Designing a nanobody against protease B inhibitor 2

The surface covered by this nanobody is a patch of beta strands and adjoining loops on protease B inhibitor 2, from the yeast family Saccharomycetaceae. All structures and binding effects described here come from calculation, not experiment.

Target sequence: MTKNFIVTLKKNTPDVEAKKFLDSVHHAGGSIVHEFDIIKGYTIKVPDVLHLNKLKEKHNDVIENVEEDKEVHTN

Starting nanobody: EVQLVESGGGLVQPGRSLTLSCAASGSIFSSTLMGWYRQAPGKQRELVAAILSRVTKYADSVKGRFTISRDNAKNSIYLQMNSLRPEDTALYYCARAARTRSGENYWGQGTQVTVSS

Backbone model:
Amino acid sequence: MTKNFIVTLKKNTPDVEAKKFLDSVHHAGGSIVHEFDIIKGYTIKVPDVLHLNKLKEKHNDVIENVEEDKEVHTN
Amino acid sequence: EVQLVESGGGLVQPGRSLTLSCAASGSIFSSTLMGWYRQAPGKQRELVAAILSRVTKYADSVKGRFTISRDNAKNSIYLQMNSLRPEDTALYYCARAARTRSGENYWGQGTQVTVSS
Repeated sequence: MTKNFIVTLKKNTPDVEAKKFLDSVHHAGGSIVHEFDIIKGYTIKVPDVLHLNKLKEKHNDVIENVEEDKEVHTN
Repeated sequence: EVQLVESGGGLVQPGRSLTLSCAASGSIFSSTLMGWYRQAPGKQRELVAAILSRVTKYADSVKGRFTISRDNAKNSIYLQMNSLRPEDTALYYCARAARTRSGENYWGQGTQVTVSS
């Protein structure tokens, strides 16, 4: 993993708007690593933080939360 | 390897409250989808509540009565269950979602909650 982020969408986001977000991820050179079924959200891989910030700006009306997917505890 | 240990179950009367705890060990990520599921005898396991970062989701049957929370310092999640009903009787499982598309969820062994007069 180079840079993965967990993005959650607002609870009532229409599937059309969610699809637009996913399409934007791919157009930015990213990919969808995991889709969460329970909470409308995704783990996405993006080339860097600059690409992530552009996605956030473009889709700010549907994004609930964005956090870096980091390991915080190891054995 | 992640291990999940639930606690806090028991026998309670209708209308009373319980708090379930789930302690996670091993390697975890700071923003992990975790949740509580339950399975009553003869029924399929169903989602009760989920938390991803600060975002929460609840099954309709428990909205307004149950609250999920997370304490990252203790690597734990909790389920506050208020106004318990007999239909809440079930084995309650803590779960953590897989980190990859092909991975499997991590499950605890469960803690029994019985709501009866």

The target's strands contribute I6, T8, H34, E35, F36, G41, E64, N65 and E67, and its loops add I38, I39, D69, K70 and E71. Numbering is sequential along each chain, with no antibody scheme. Each round mutates the template, meaning the best nanobody so far. The starting design has no reliably predicted position on the target.

Q: What do K57Y in CDR2 and R99L in CDR3 do to the starting design?

A: Computed binding goes down, and both mutations are dropped. Two positive side chains become more hydrophobic, but neither design docks convincingly, so contacts cannot explain the loss.

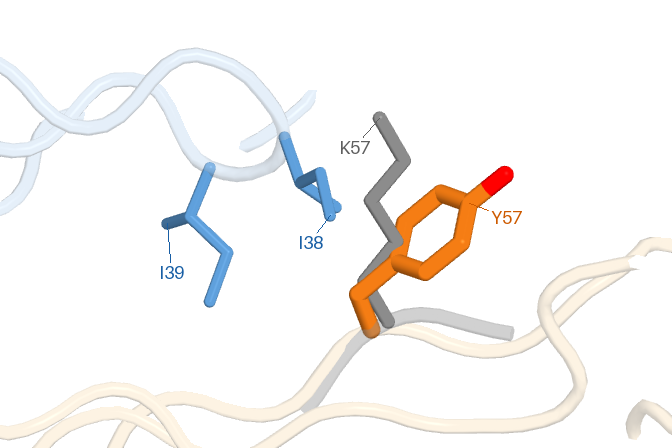
Binder K57Y is shown with target I38 and I39, with the old side chain gray, the new one orange and target residues blue. Dashes in these pictures mark polar contacts in a single prediction; the discussion ignores those that don't recur across predictions.

Q: How do two tyrosines fare, S27Y in CDR1 and R99Y?

A: Computed binding is about the same. The added aromatic rings leave the binder's placement uncertain, and the starting design remains the template.

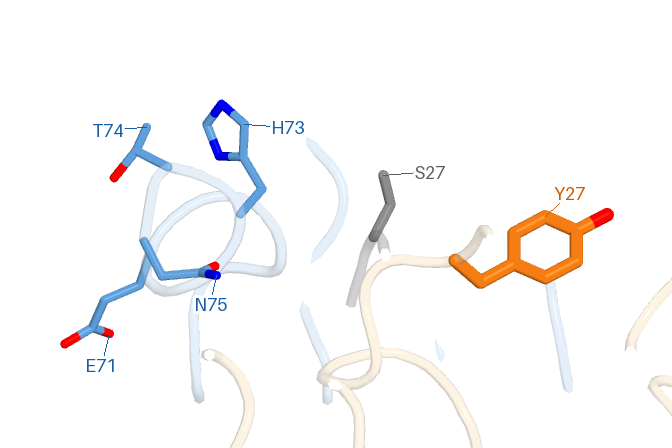
Binder S27Y is shown with target E71, H73, T74 and N75.

Q: What follows from T32W in CDR1 with R101G in CDR3?

A: The calculation favors the pair, which enters the template. A credible complex now emerges, with binder W32 against target H34 and F36, and binder G101 just grazing that histidine. Tryptophan's broad ring plausibly suits this aromatic patch, though removing a bulky arginine may also matter.

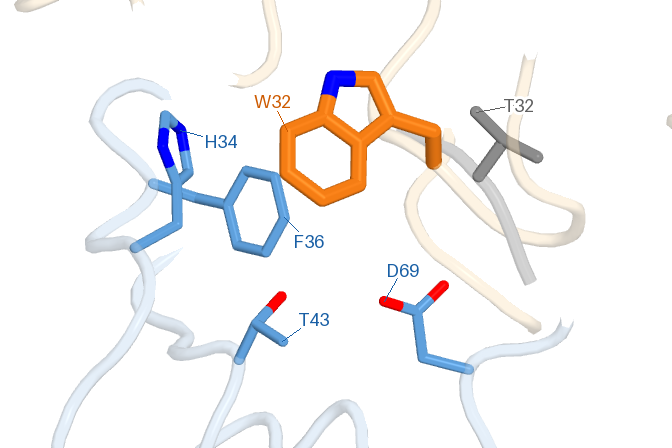
Binder T32W appears with target H34, F36, T43 and D69.

Q: What is the effect of S30Y and L33I, both in CDR1?

A: Computed binding holds roughly level, so the template stays. Binder S30 hydrogen-bonds to the backbone of target K70, whereas tyrosine lies against target I6. Isoleucine keeps leucine's contacts with target F36, I38 and I39. Other changes may cancel out: target E67, for example, gains a salt bridge from binder R54 but loses a hydrogen bond from binder S31.

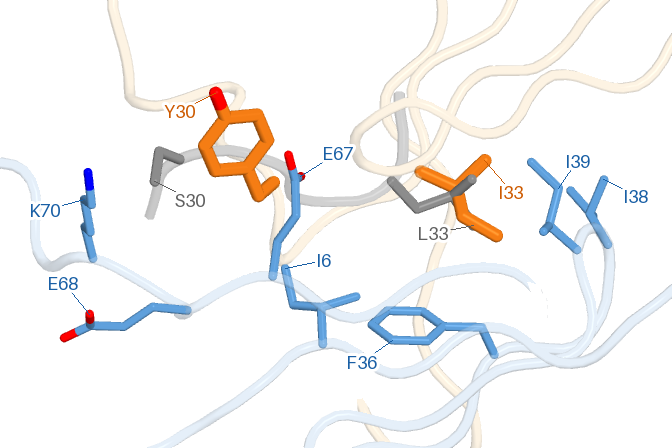
Binder S30Y and L33I appear with target I6, F36, I38, I39, E67, E68 and K70.

Q: What about V55L in CDR2 with A98S in CDR3?

A: The pair is expected to hurt and is not kept. In the template, V55 rests against target T8 and I39, and A98 brushes target H34. The variant cannot be placed reliably, perhaps because leucine fits poorly where the shorter valine sits, although the serine could contribute.

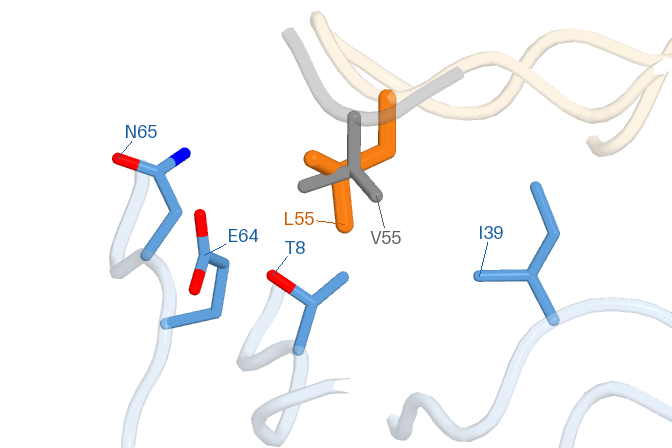
Binder V55L is drawn with target T8, I39, E64 and N65.

Q: How does the template respond to S31A in CDR1 and A50T in CDR2?

A: Computed binding falls, and the template stands. Alanine cannot make binder S31's hydroxyl bond to target E67, while threonine adds bulk where binder A50 skims target I38 and I39. Either could explain why the docking becomes uncertain.

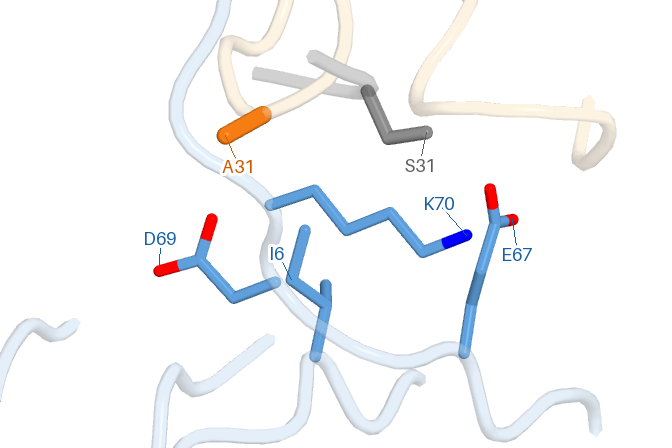
Binder S31A is drawn with target I6, E67, D69 and K70.

Q: What happens with F29Y and L33A in CDR1?

A: The calculation sees little difference, and neither is carried forward. Binder F29 lies along target D69, K70 and E71, but tyrosine finds no lasting contact. Alanine retains only target F36 from leucine's three partners. Binder Y37 now meets target I38, and binder A50 meets both loop isoleucines, which may compensate.

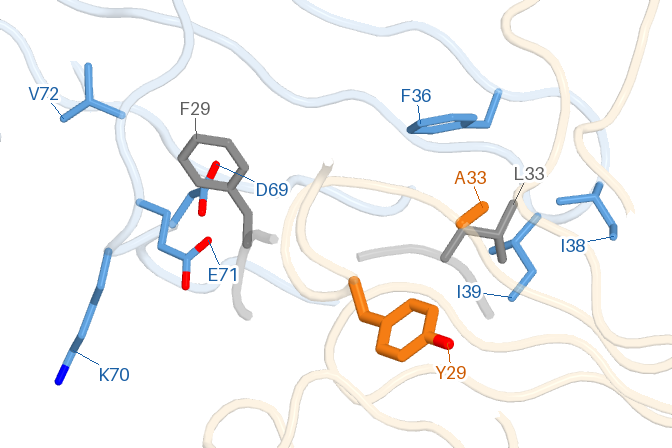
Binder L33A and F29Y appear with target F36, I38, I39 and D69 through V72.

Q: What comes of F29M together with T100K in CDR3?

A: Computed binding goes up, and both join the template. Binder T100 has no stable partner, but K100 lies against target E35 and D37, making a salt bridge and a backbone-to-backbone hydrogen bond with the glutamate. Methionine gives up phenylalanine's loop contacts, while binder S31 trades target E67 for D69. A positive charge beside acidic residues is the likeliest benefit, though it is not tested alone.

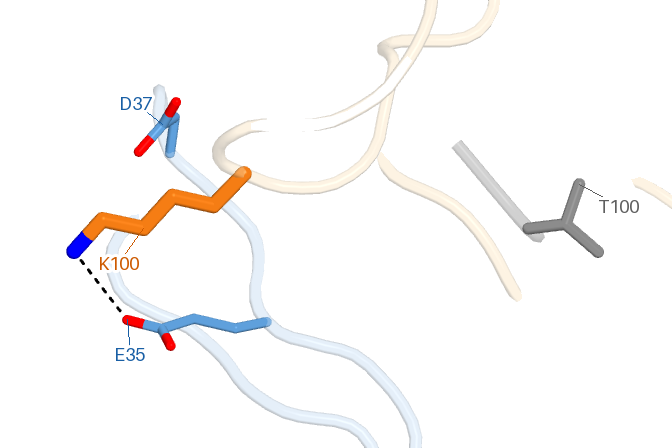
Binder T100K is shown with target E35 and D37, with the old binder laid onto the new pose.

Q: How do S31T and K57Y fare together?

A: They are disfavored by the calculation and set aside. Binder S31 hydrogen-bonds to target D69 and E71, whereas threonine only leans on target I6 and D69. Tyrosine preserves binder K57's packing against target I38 and I39 but loses its bond to the I38 backbone. Lost hydrogen bonds at both sites may account for the decline.

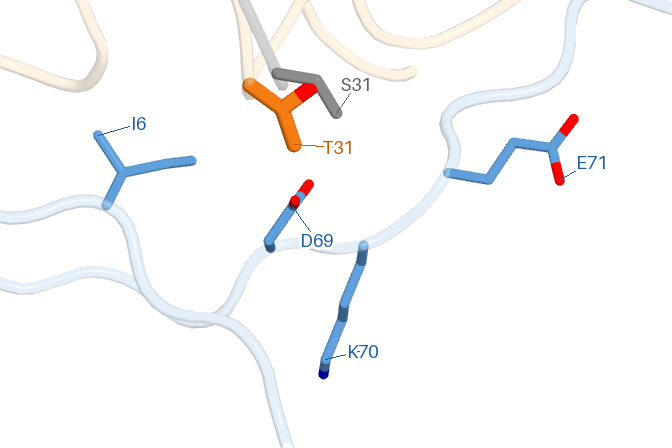
Binder S31T appears with target I6, D69, K70 and E71.

Q: What do W32T and K100P do?

A: Computed binding drops sharply, leaving the template unchanged. The variant has no dependable placement. Threonine cannot match tryptophan's coverage of target H34 and F36. Proline removes the charge that pairs with target E35 and constrains the backbone that bonds to it. The two effects cannot be separated here.

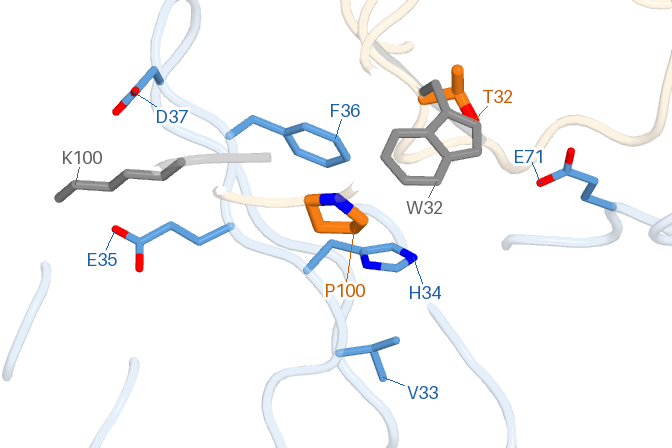
Binder K100P and W32T appear with target V33 through D37 and E71, with the variant laid onto the earlier pose.

Q: What results from S27D with L33F?

A: The calculation strongly disfavors them, and neither is kept. Binder L33 nestles against target F36, I38 and I39, and binder S27 is at the fringe of target E71. The variant no longer docks convincingly. Since isoleucine and alanine appear tolerated in earlier rounds, phenylalanine may be too bulky; aspartate may also repel the glutamate.

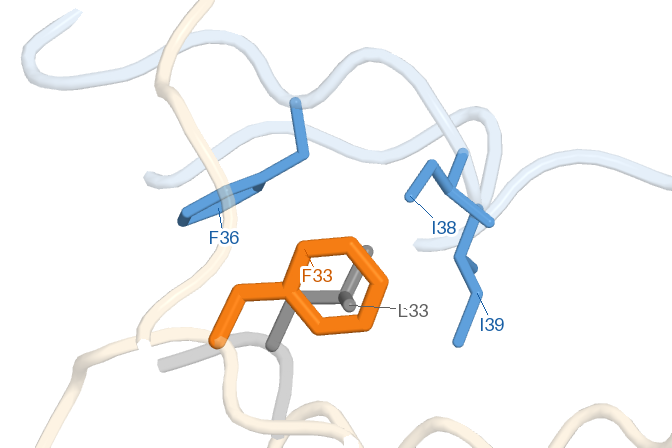
Binder L33F is shown with target F36, I38 and I39.

Q: What if S31T is paired with A50W?

A: This is expected to hurt badly, so the template stays. Binder S31's bonds to target D69 and E71 are again at stake, and a large ring replaces a methyl group near target I38 and I39. No clear complex is predicted. The earlier S31T variant still docks, which points toward crowding by tryptophan.

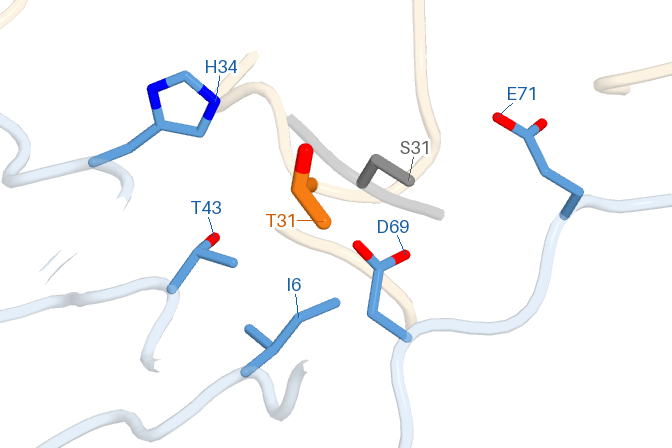
Binder S31T is drawn with target I6, H34, T43, D69 and E71.

Q: How does S27N fare alongside L52M in CDR2?

A: Computed binding goes down steeply, and both are discarded. Binder S27 only grazes target E71, but binder L52 spans target I6, T8, F36 and I39. The variant's position is uncertain. Flexible methionine may fill this largely hydrophobic site less well than branched leucine, although both steep losses involving a mutated S27 leave that position under suspicion too.

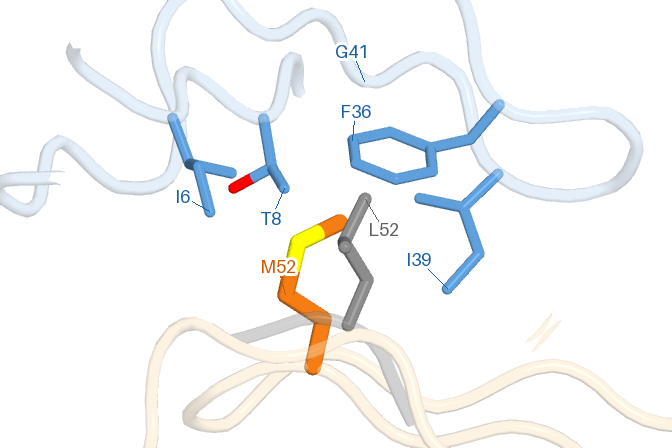
Binder L52M appears with target I6, T8, F36, I39 and G41.

Q: What is the effect of T56P in CDR2 with K100T?

A: The pair is disfavored by the calculation and is not adopted. Binder position 56 brushes target I39 with either side chain. Replacing binder K100, however, removes the salt bridge and backbone bond to target E35, leaving faint contact with target H34. This supports a role for lysine, without excluding a cost from proline.

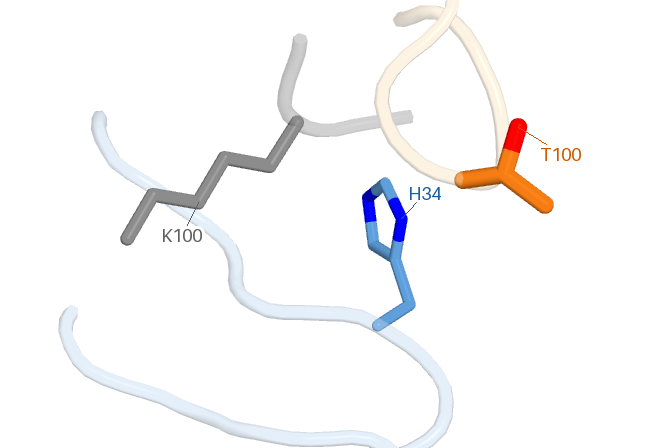
Binder K100T is shown with target H34, with the old binder laid onto the new pose.

Q: What do two threonines do, S53T in CDR2 and R99T?

A: Computed binding rises greatly, and this variant becomes the template. Binder T53 keeps serine's hydrogen bond to target N65 and contact with E67, loses the bond to E67, and adds packing against target I6. Binder T99 gives up arginine's hydrogen bond to target H34 but touches both H34 and F36. Closer nonpolar packing may outweigh the lost bonds, though neither mutation can be credited alone.

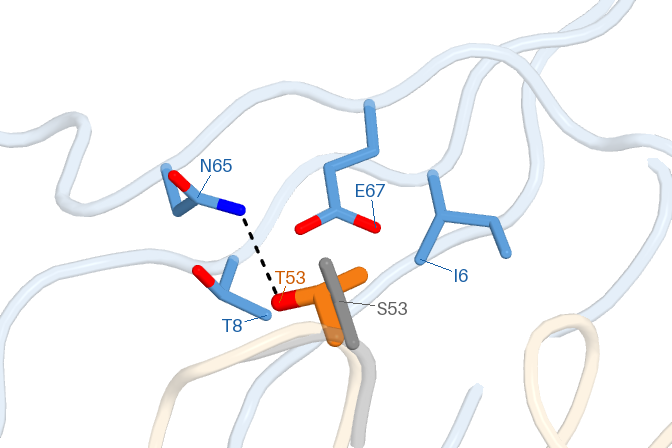
Binder S53T is drawn with target I6, T8, N65 and E67.

Q: What follows from S31N with W32T?

A: Computed binding suffers a large drop, and the template is retained. Binder S31 hydrogen-bonds to target D69 and E71, while binder W32 covers target H34 and F36 and also bonds to E71. Their replacements make only glancing contacts, a loss that a new salt bridge from binder R54 to target E67 apparently cannot offset.

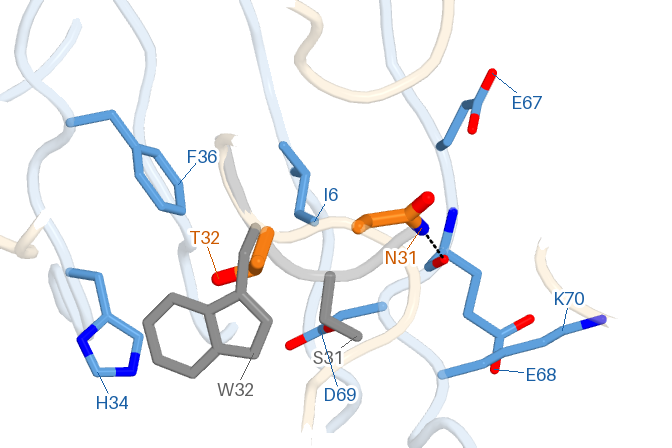
Binder S31N and W32T appear with target I6, H34, F36 and E67 through K70.

The best design overall carries F29M, T32W, S53T, R99T, T100K and R101G. Its predicted binding is far better than that of the starting nanobody, and its interface is modelled with moderate confidence.

Final nanobody: EVQLVESGGGLVQPGRSLTLSCAASGSIMSSWLMGWYRQAPGKQRELVAAILTRVTKYADSVKGRFTISRDNAKNSIYLQMNSLRPEDTALYYCARAATKGSGENYWGQGTQVTVSS

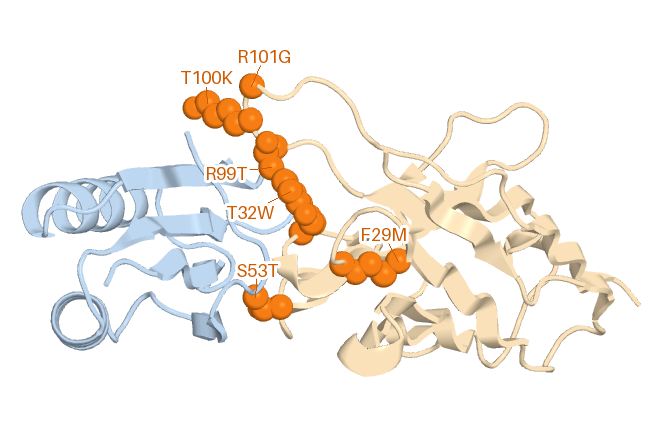
The final complex shows the target in pale blue and the binder in pale orange, with side chains that differ from the start as orange spheres.

Against this target, the predictions favor a closely fitted hydrophobic center. An aromatic W32 and a compact T99 on the binder cover target H34 and F36. The binder's aliphatic L33, L52 and V55 together cover target I6, T8, F36, I38 and I39.

Around that center, they favor well-placed polar groups on the binder: a small hydroxyl at position 31 for target D69 and E71, threonine at 53 for target N65 and I6, lysine at 57 for the backbone of target I38, and lysine at 100 for target E35.

The calculations argue against large rings at binder positions 33 and 50, shrinking W32, enlarging V55, and replacing S31, L52, K57 or K100. Because the mutations come in pairs, each of these single-position preferences remains an inference.